Tuning a minibinder against a Brevibacillus ABC-three component protein

The target was middle component 6 of an ABC-three component system from Brevibacillus, possibly a single domain of the protein. Its site combined an extended stretch near the N-terminus with an adjoining helical surface and nearby strands and loops. The binder was a 94-residue miniprotein rich in beta strands. All structures here were computed, and every change in binding is a prediction rather than a measurement.

Target sequence: MKLTPNKHFNVQKSLLVKTTFLINILVSEPYVKFDELYRRYIAKDSGNDFKSFILALDLLFVLGKIRYFKDNDTIGLIINETK

Starting binder: SNETVTVEVEDGIIRVFVDGQELEVDLPPDAKEVYVLVRDKNGNMLKLRIPVPKENGTITLDVELDPDDDTIIVVLVYEYDDGFSMVIQEFPLQ

Computed backbone of the complex, before any changes:
Amino acid sequence: MKLTPNKHFNVQKSLLVKTTFLINILVSEPYVKFDELYRRYIAKDSGNDFKSFILALDLLFVLGKIRYFKDNDTIGLIINETK
Amino acid sequence: SNETVTVEVEDGIIRVFVDGQELEVDLPPDAKEVYVLVRDKNGNMLKLRIPVPKENGTITLDVELDPDDDTIIVVLVYEYDDGFSMVIQEFPLQ
């Protein structure tokens, strides 16, 4: 069965800024609960929502910057030196 | 329970198959890299950061779902020299 329209969009620079905000939290706190990271994300800017949070995480995963720990629902920074 | 995500590339078209459902999108010729990731509706990563080859071929991803998962979300990320674009598709299961 074929699905009809999905979301297809260019990633805005504002979303990249949001990924930087999340990185800064994770540098300070190596392991953060998913819900807590989200609460701090929406507290930062009233325009922040769950959708943009997930998109920011999608980018961080694709860039190899974060890891998800399913057992305790936490996110951590992948510490490696990109060469 | 397990679910299979199939990603097929044929002549500049990406087709994604999940649970008898199909997404079809263009593979932009100017994309440097294409990635697929698979998550549930809660943001849990099921398959992380898989490169999608630009040449014709098929990739099959087996994903483990929690018993109460009723949805797979497939995200295609296109990387360009100066930015990214994304395709996001929700696949209801059952």
């Amino acid at each position: 069965m074929k699905l009809t329209p999905n979301k297809h969009f260019n990633v805005q620079k504002s979303l990249l800024v949001k990924t930087t905000f999340l990185i800064n939290i994770l540098v300070s706190e190596p392991y953060v609960k998913f819900d807590e990271l989200y609460r701090r994300y929406i507290a930062k800017d009233s325009g922040n929502d769950f959708k943009s949070f997930i998109l920011a995480l999608d980018l961080l995963f694709v860039l190899g910057k974060i890891r998800y720990f399913k057992d305790n629902d936490t996110i951590g920074l992948i510490i490696n030196e990109t060469k | 329970s397990n679910e299979t995500v199939t990603v097929e590339v044929e002549d500049g078209i990406i087709r994604v198959f999940v649970d008898g459902q199909e997404l079809e999108v263009d593979l932009p010729p100017d994309a440097k890299e294409v990635y697929v990731l698979v998550r549930d509706k809660n943001g849990n990563m099921l398959k992380l950061r898989i490169p999608v080859p630009k040449e014709n071929g098929t990739i099959t991803l087996d994903v483990e779902l929690d018993p109460d998962d009723d949805t797979i979300i497939v995200v295609l990320v296109y990387e360009y020299d100066d930015g990214f674009s994304m395709v996001i598709q929700e696949f209801p299961l059952q």

In the starting model, binder F84, M86 and I88, on strand 7, made backbone hydrogen bonds to target V11, F9 and K7. Binder R39, on strand 4, formed a salt bridge with target D58, while loop residues M45, L48 and R49 covered target F61 and V62. Each mutant was made from the best design so far and compared with it, and all substitutions were in the binder.

The first mutant, L23Y+R39K+E90A, gave a large predicted loss. Binder R39 had lain against target I54 and paired with D58, whereas L23 and E90 had done little at the interface. That made the lysine the natural suspect, but the mutant could not be placed reliably on the target.

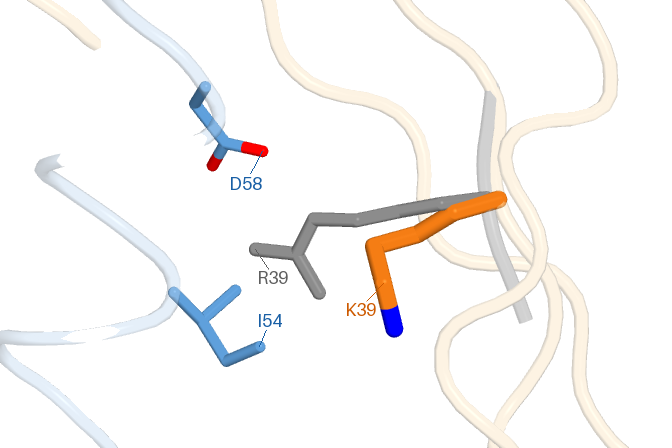
R39K near target I54 and D58, with the mutant laid onto the earlier pose; old side chains are gray, new ones orange and target residues blue. Each close-up shows one of several predicted models, with close polar atoms joined by dashes; some don't hold up in repeat predictions, and the text doesn't count them.

L23Q+N42D left predicted affinity about the same. Neither original residue had a steady contact. The glutamine, on strand 3, only brushed target T4 and N6, and the loop aspartate grazed target F34, F50 and I54. A new hydrogen bond to target H8 came with lost contacts to M1 and L3, perhaps an even trade.

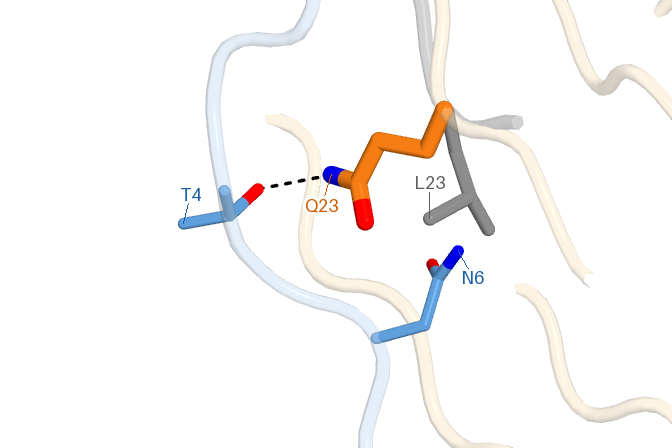
L23Q beside target T4 and N6.

With M45P+L48F+R49A, predicted binding was weaker. Binder M45 and L48 had rested on target F61, and R49 had packed on V62 and hydrogen bonded to its backbone. Changing all three may have disrupted the cover over this hydrophobic patch, although no dependable pose emerged to show it.

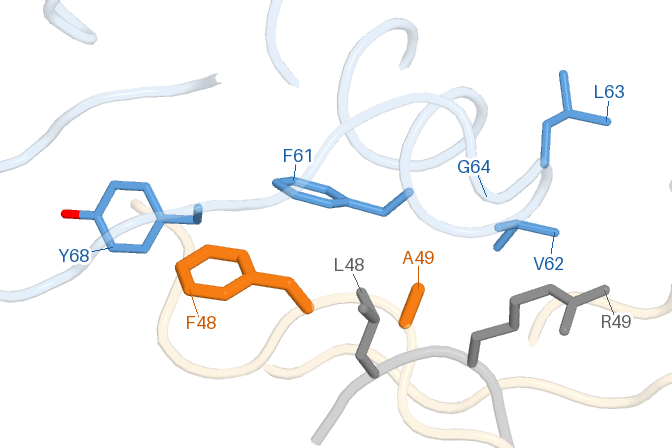
R49A and L48F near target F61, V62 and Y68.

N42G+Q89E made no appreciable predicted difference. The glycine scarcely reached target F34. On strand 7, the glutamate kept the glutamine's contact with target L3 and exchanged its hydrogen bond to N6 for a salt bridge with K7. Binder I88 meanwhile lost its backbone bond to that lysine, which may have offset the new charge pair.

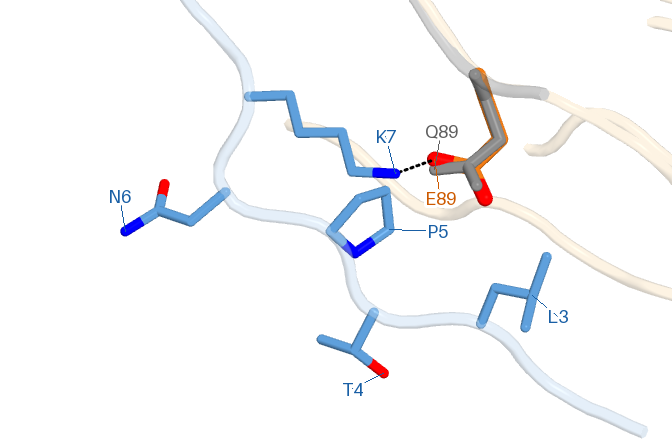
Q89E among target L3, N6 and K7.

R39E+M45L was expected to reduce affinity sharply. It put a negative charge where the binder's arginine had paired with target D58, and shortened the side chain resting on target F61. Repulsion was a plausible cause, but the new pose was uncertain and the leucine could have contributed.

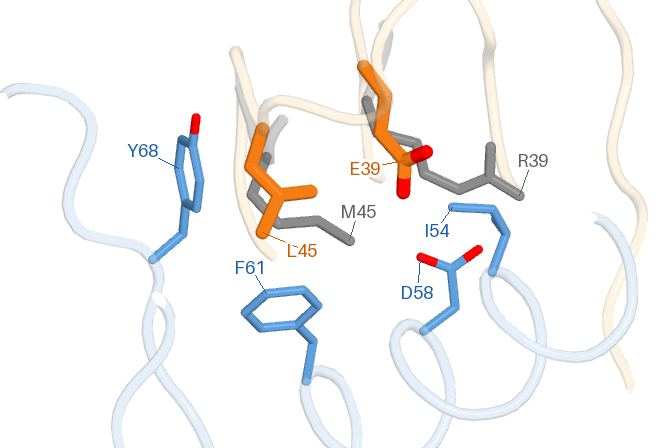
R39E and M45L with target I54, D58, F61 and Y68.

Predicted affinity also fell steeply with E24D+R49M. Binder E24 had only skimmed target K2. Methionine could not supply the side-chain hydrogen bond that R49 had made to the backbone of target V62, but without a credible pose the cause remained open.

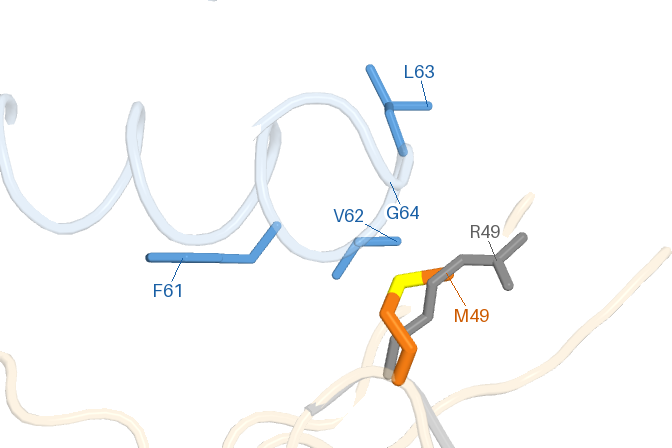
R49M near target F61 and V62.

R49P+I88V produced a large predicted gain. Proline also gave up that hydrogen bond, so the bond was evidently dispensable, and its ring packed against both target F61 and V62. It may have stiffened the binder loop as well. The smaller valine kept target F9, let go of L55 and made a backbone bond to N6 instead of K7, while binder Y78 and S85 picked up target H8. The two effects could not be separated, and both substitutions were carried forward.

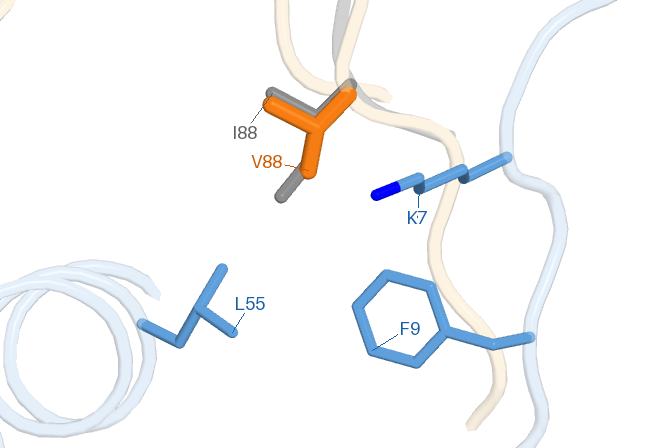
I88V with target K7, F9 and L55.

For M45F+M86L, the modelled interface deteriorated badly. The phenylalanine stayed on target F61 but traded D58 for L57. Binder M86 had reached target F9, V11, L55 and L59, whereas leucine kept only F9 and the backbone bond to it. Binder R39 also lost its packing on target D58. Thinner packing around the helix probably mattered, though neither substitution could be blamed alone.

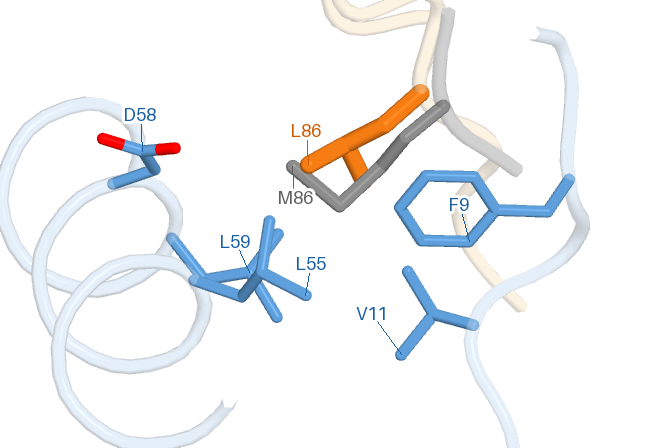
M86L with target F9, V11, L55, D58 and L59.

L48R+F84A+V88E brought another large predicted loss, with no trustworthy pose. Alanine removed the ring that had sat among target V11, L16, L59 and L63, and charged residues replaced the binder's hydrophobic contacts with target F61 and F9. Losing so much nonpolar surface at once was a likely explanation.

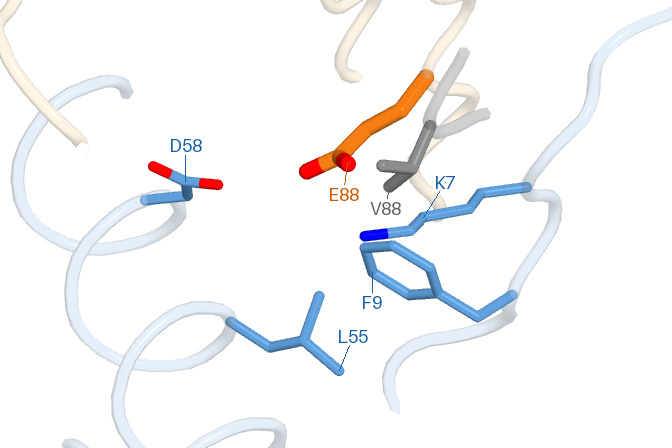
V88E near target K7, F9, L55 and D58.

Predicted affinity increased with N44R+S85T+M86L. Binder N44 had been only in glancing contact with target Y68. Arginine packed on F34 and Y68 and formed salt bridges with D35 and D73, a good match for a patch of aromatic rings and acids. The threonine hydrogen bonded to target N10 in place of H8. The leucine kept the backbone bond to target F9 and now packed on D58 and L59, so it was acceptable in this company. The arginine looked the likeliest source of the gain, and all three were retained.

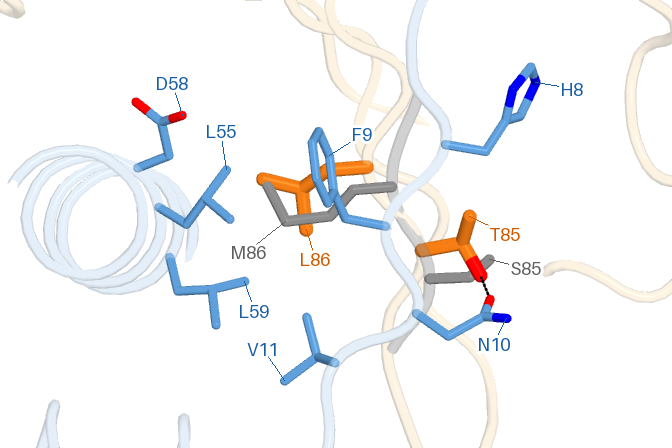
M86L and S85T with target H8, F9, N10, D58 and L59.

M45F+V77A decreased predicted affinity. The phenylalanine extended the methionine's contact with target F61 to L57, D58 and Y68, and the alanine, on strand 6, still touched target V62. The contacts did not explain the loss, although trimming the valine may have loosened packing at V62 or within the binder.

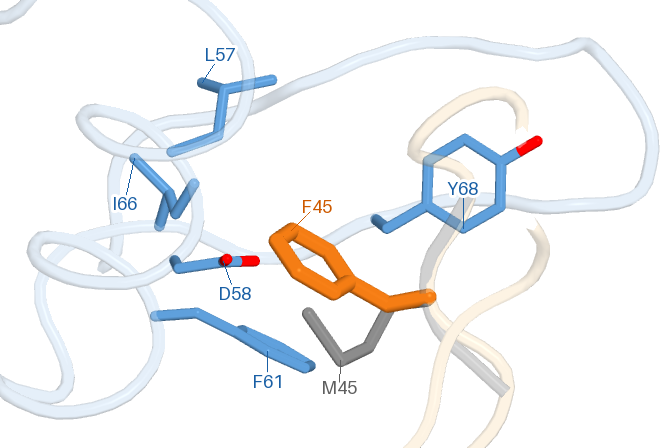
M45F with target L57, D58, F61 and Y68.

Predicted binding was much weaker for R44F+E64F. The ring at binder position 44 preserved packing on target F34 and Y68 but gave up both salt bridges, to D35 and D73. Binder position 64 lost only a marginal contact with target K70. This suggested that the arginine's charge mattered, beyond its bulk.

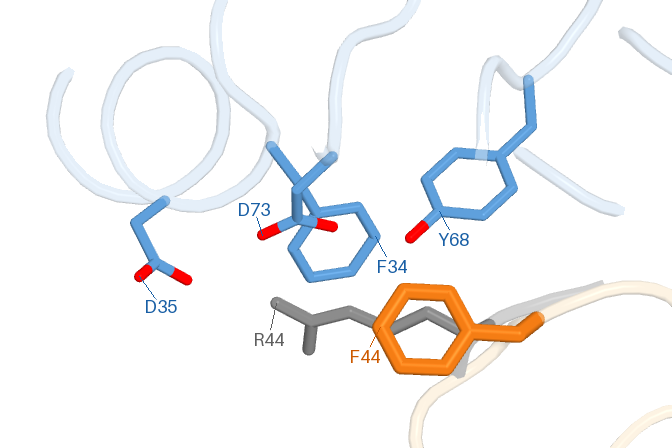
R44F with target F34, D35, Y68 and D73.

R39K+P49A was likewise expected to reduce affinity greatly. Lysine kept the salt bridge with target D58 but no longer packed on I54, and alanine kept target V62 but lost F61. Each change looked modest, yet each removed a hydrophobic contact, and a preserved charge pair was not enough to rescue the combination.

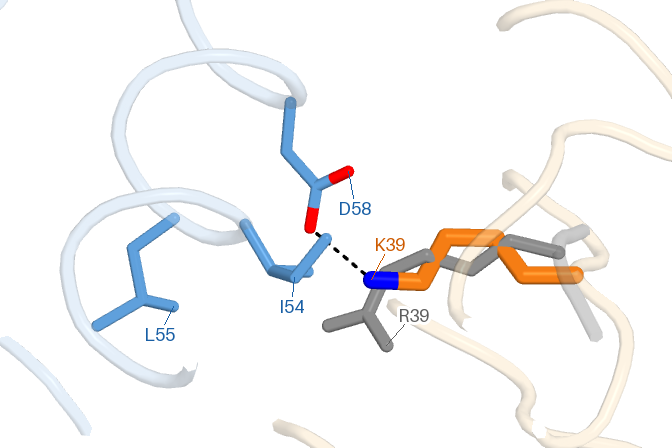
R39K with target I54, L55 and D58.

E22V+V88W gave a predicted loss. Valine retained the backbone bonds from binder strand 3 to target M1 and L3 and added packing on K2. Tryptophan touched target K7 and L55 as well as F9, but its backbone bond moved from K7 to N6. The extra contacts did not account for the result; the bulky ring may have strained the strand pairing.

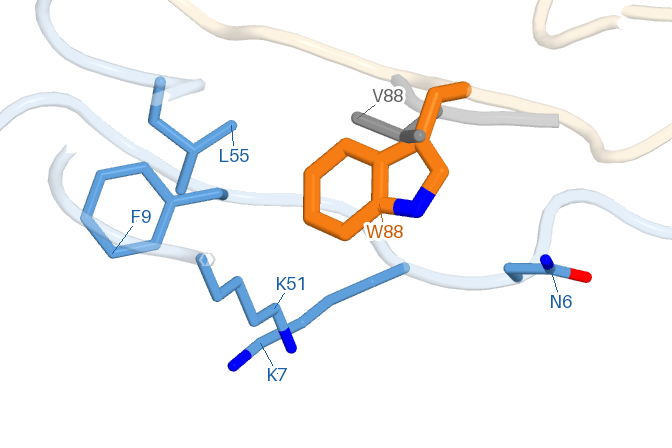
V88W with target N6, K7, F9 and L55.

The modelled interface deteriorated markedly with G43V+R44Y. Tyrosine abandoned target F34, D35 and D73, hydrogen bonding to D58 and packing on F61 and Y68. The valine met target Y68 and K70, far from the glycine's faint contacts with F34, F50 and I54. Binder M45 and L48 both came off target F61, so the loop seemed to have shifted, sacrificing hydrophobic cover along with the salt bridges.

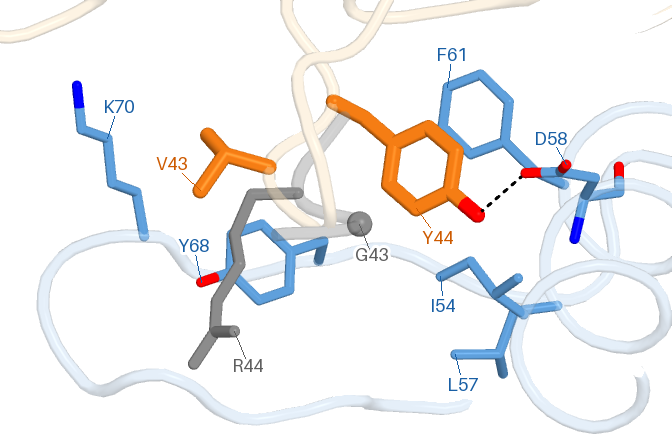
R44Y and G43V near target D58, F61, Y68 and K70, with the old binder laid onto the new pose.

E24K+L48E was expected to enhance affinity. The lysine lost a salt bridge that binder E24 had by then formed with target K2, and the glutamate still lay against target F61, presumably through its methylene groups. The new contacts appeared elsewhere, with binder L23 and V87 packing on target N6 and binder Q89 hydrogen bonding to the backbone of T4. The target's N-terminus may have settled more closely, though the local contacts did not say why. Both substitutions were kept.

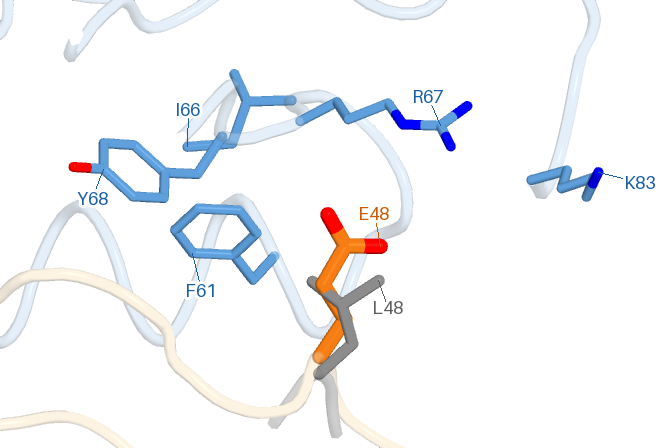
L48E near target F61, R67, Y68 and K83.

Predicted affinity was essentially unchanged by M45F+K54L. The phenylalanine added target L57 and D58 to the methionine's contacts with F61 and Y68, and binder position 54, in a loop, made no steady contact either way. The ring thus seemed tolerable here, and the earlier losses may have owed more to the substitutions that accompanied it.

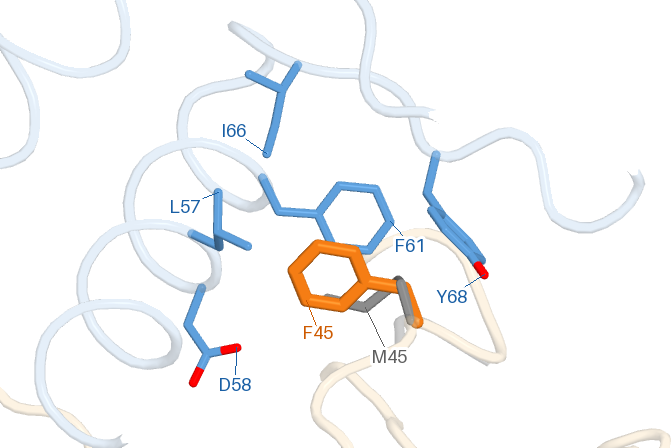
M45F against target L57, D58, F61 and Y68.

M45D+V87I led to a large predicted loss. Aspartate put a short, charged group where methionine had lain on target F61 and Y68, close to acidic D58. That seemed more disruptive than adding a methyl group to binder V87, which had touched target N6 and H8, but the pose was too uncertain to tell.

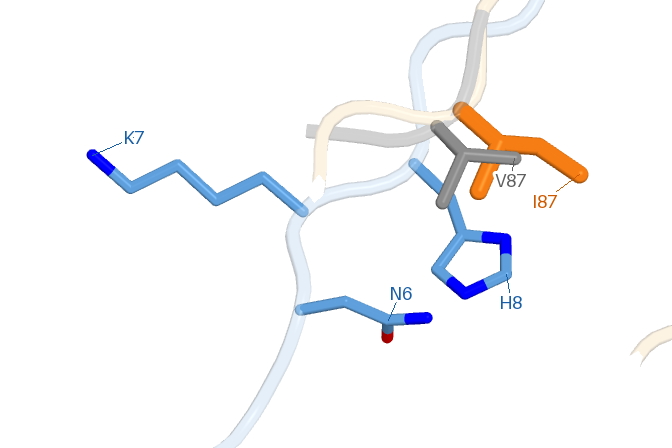
V87I beside target N6, K7 and H8.

With R39Y+T85N+V88E, predicted affinity decreased. Tyrosine hydrogen bonded to target D58 and reached F61, but lost the salt bridge and the I54 contact, while binder E48 came off F61. Asparagine maintained the hydrogen bond to target N10. Glutamate kept the backbone bond to target K7 and exchanged packing on F9 for a salt bridge with K51. The new interactions apparently did not repay those surrendered.

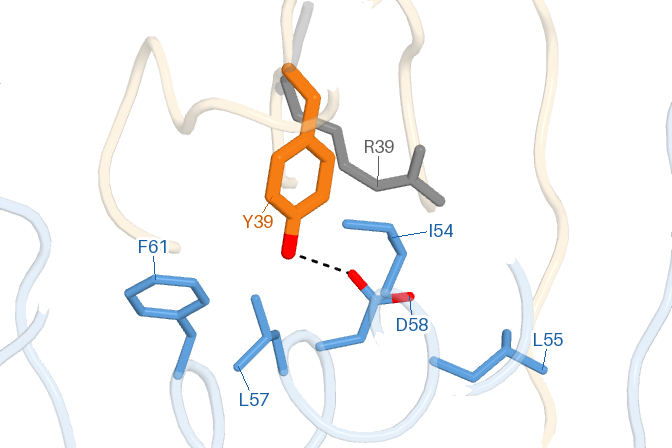
R39Y with target I54, D58 and F61.

The best design overall was the one obtained with E24K+L48E, carrying E24K+N44R+L48E+R49P+S85T+M86L+I88V relative to the start. Its predicted binding was much stronger than that of the starting binder, and its interface was modelled with confidence.

Final binder: SNETVTVEVEDGIIRVFVDGQELKVDLPPDAKEVYVLVRDKNGRMLKEPIPVPKENGTITLDVELDPDDDTIIVVLVYEYDDGFTLVVQEFPLQ

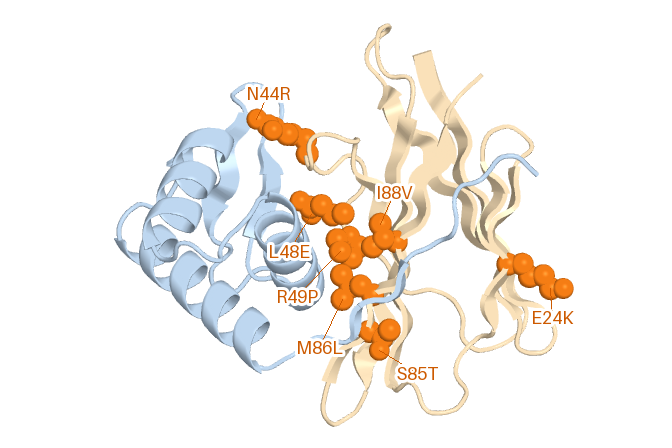
The whole final complex, with the target pale blue, the binder pale orange and side chains that differ from the start as orange spheres.

Taken together, the predictions favored a binder strand paired with target K7, F9 and V11, with phenylalanine at binder position 84 against target V11 and L59, a polar residue at 85 for target N10, leucine or methionine at 86, and a compact valine at 88 on target F9. They favored arginine at binder position 39, spanning target I54 and D58, and another at 44, lying on target F34 and Y68 while pairing with D35 and D73. Over target F61 and V62 they favored proline at binder position 49 and a sizeable nonpolar residue such as methionine at 45, with glutamate accepted at 48.

The predictions disfavored mutants that replaced either arginine, removed the ring at binder position 84, put aspartate or proline at 45, or put glutamate or tryptophan at 88. Because substitutions always came in groups, these preferences are inferences, best supported where several mutants agreed. Extra contacts alone were a poor guide, and the models preferred side chains that matched both the charge and the nonpolar surface of their patch.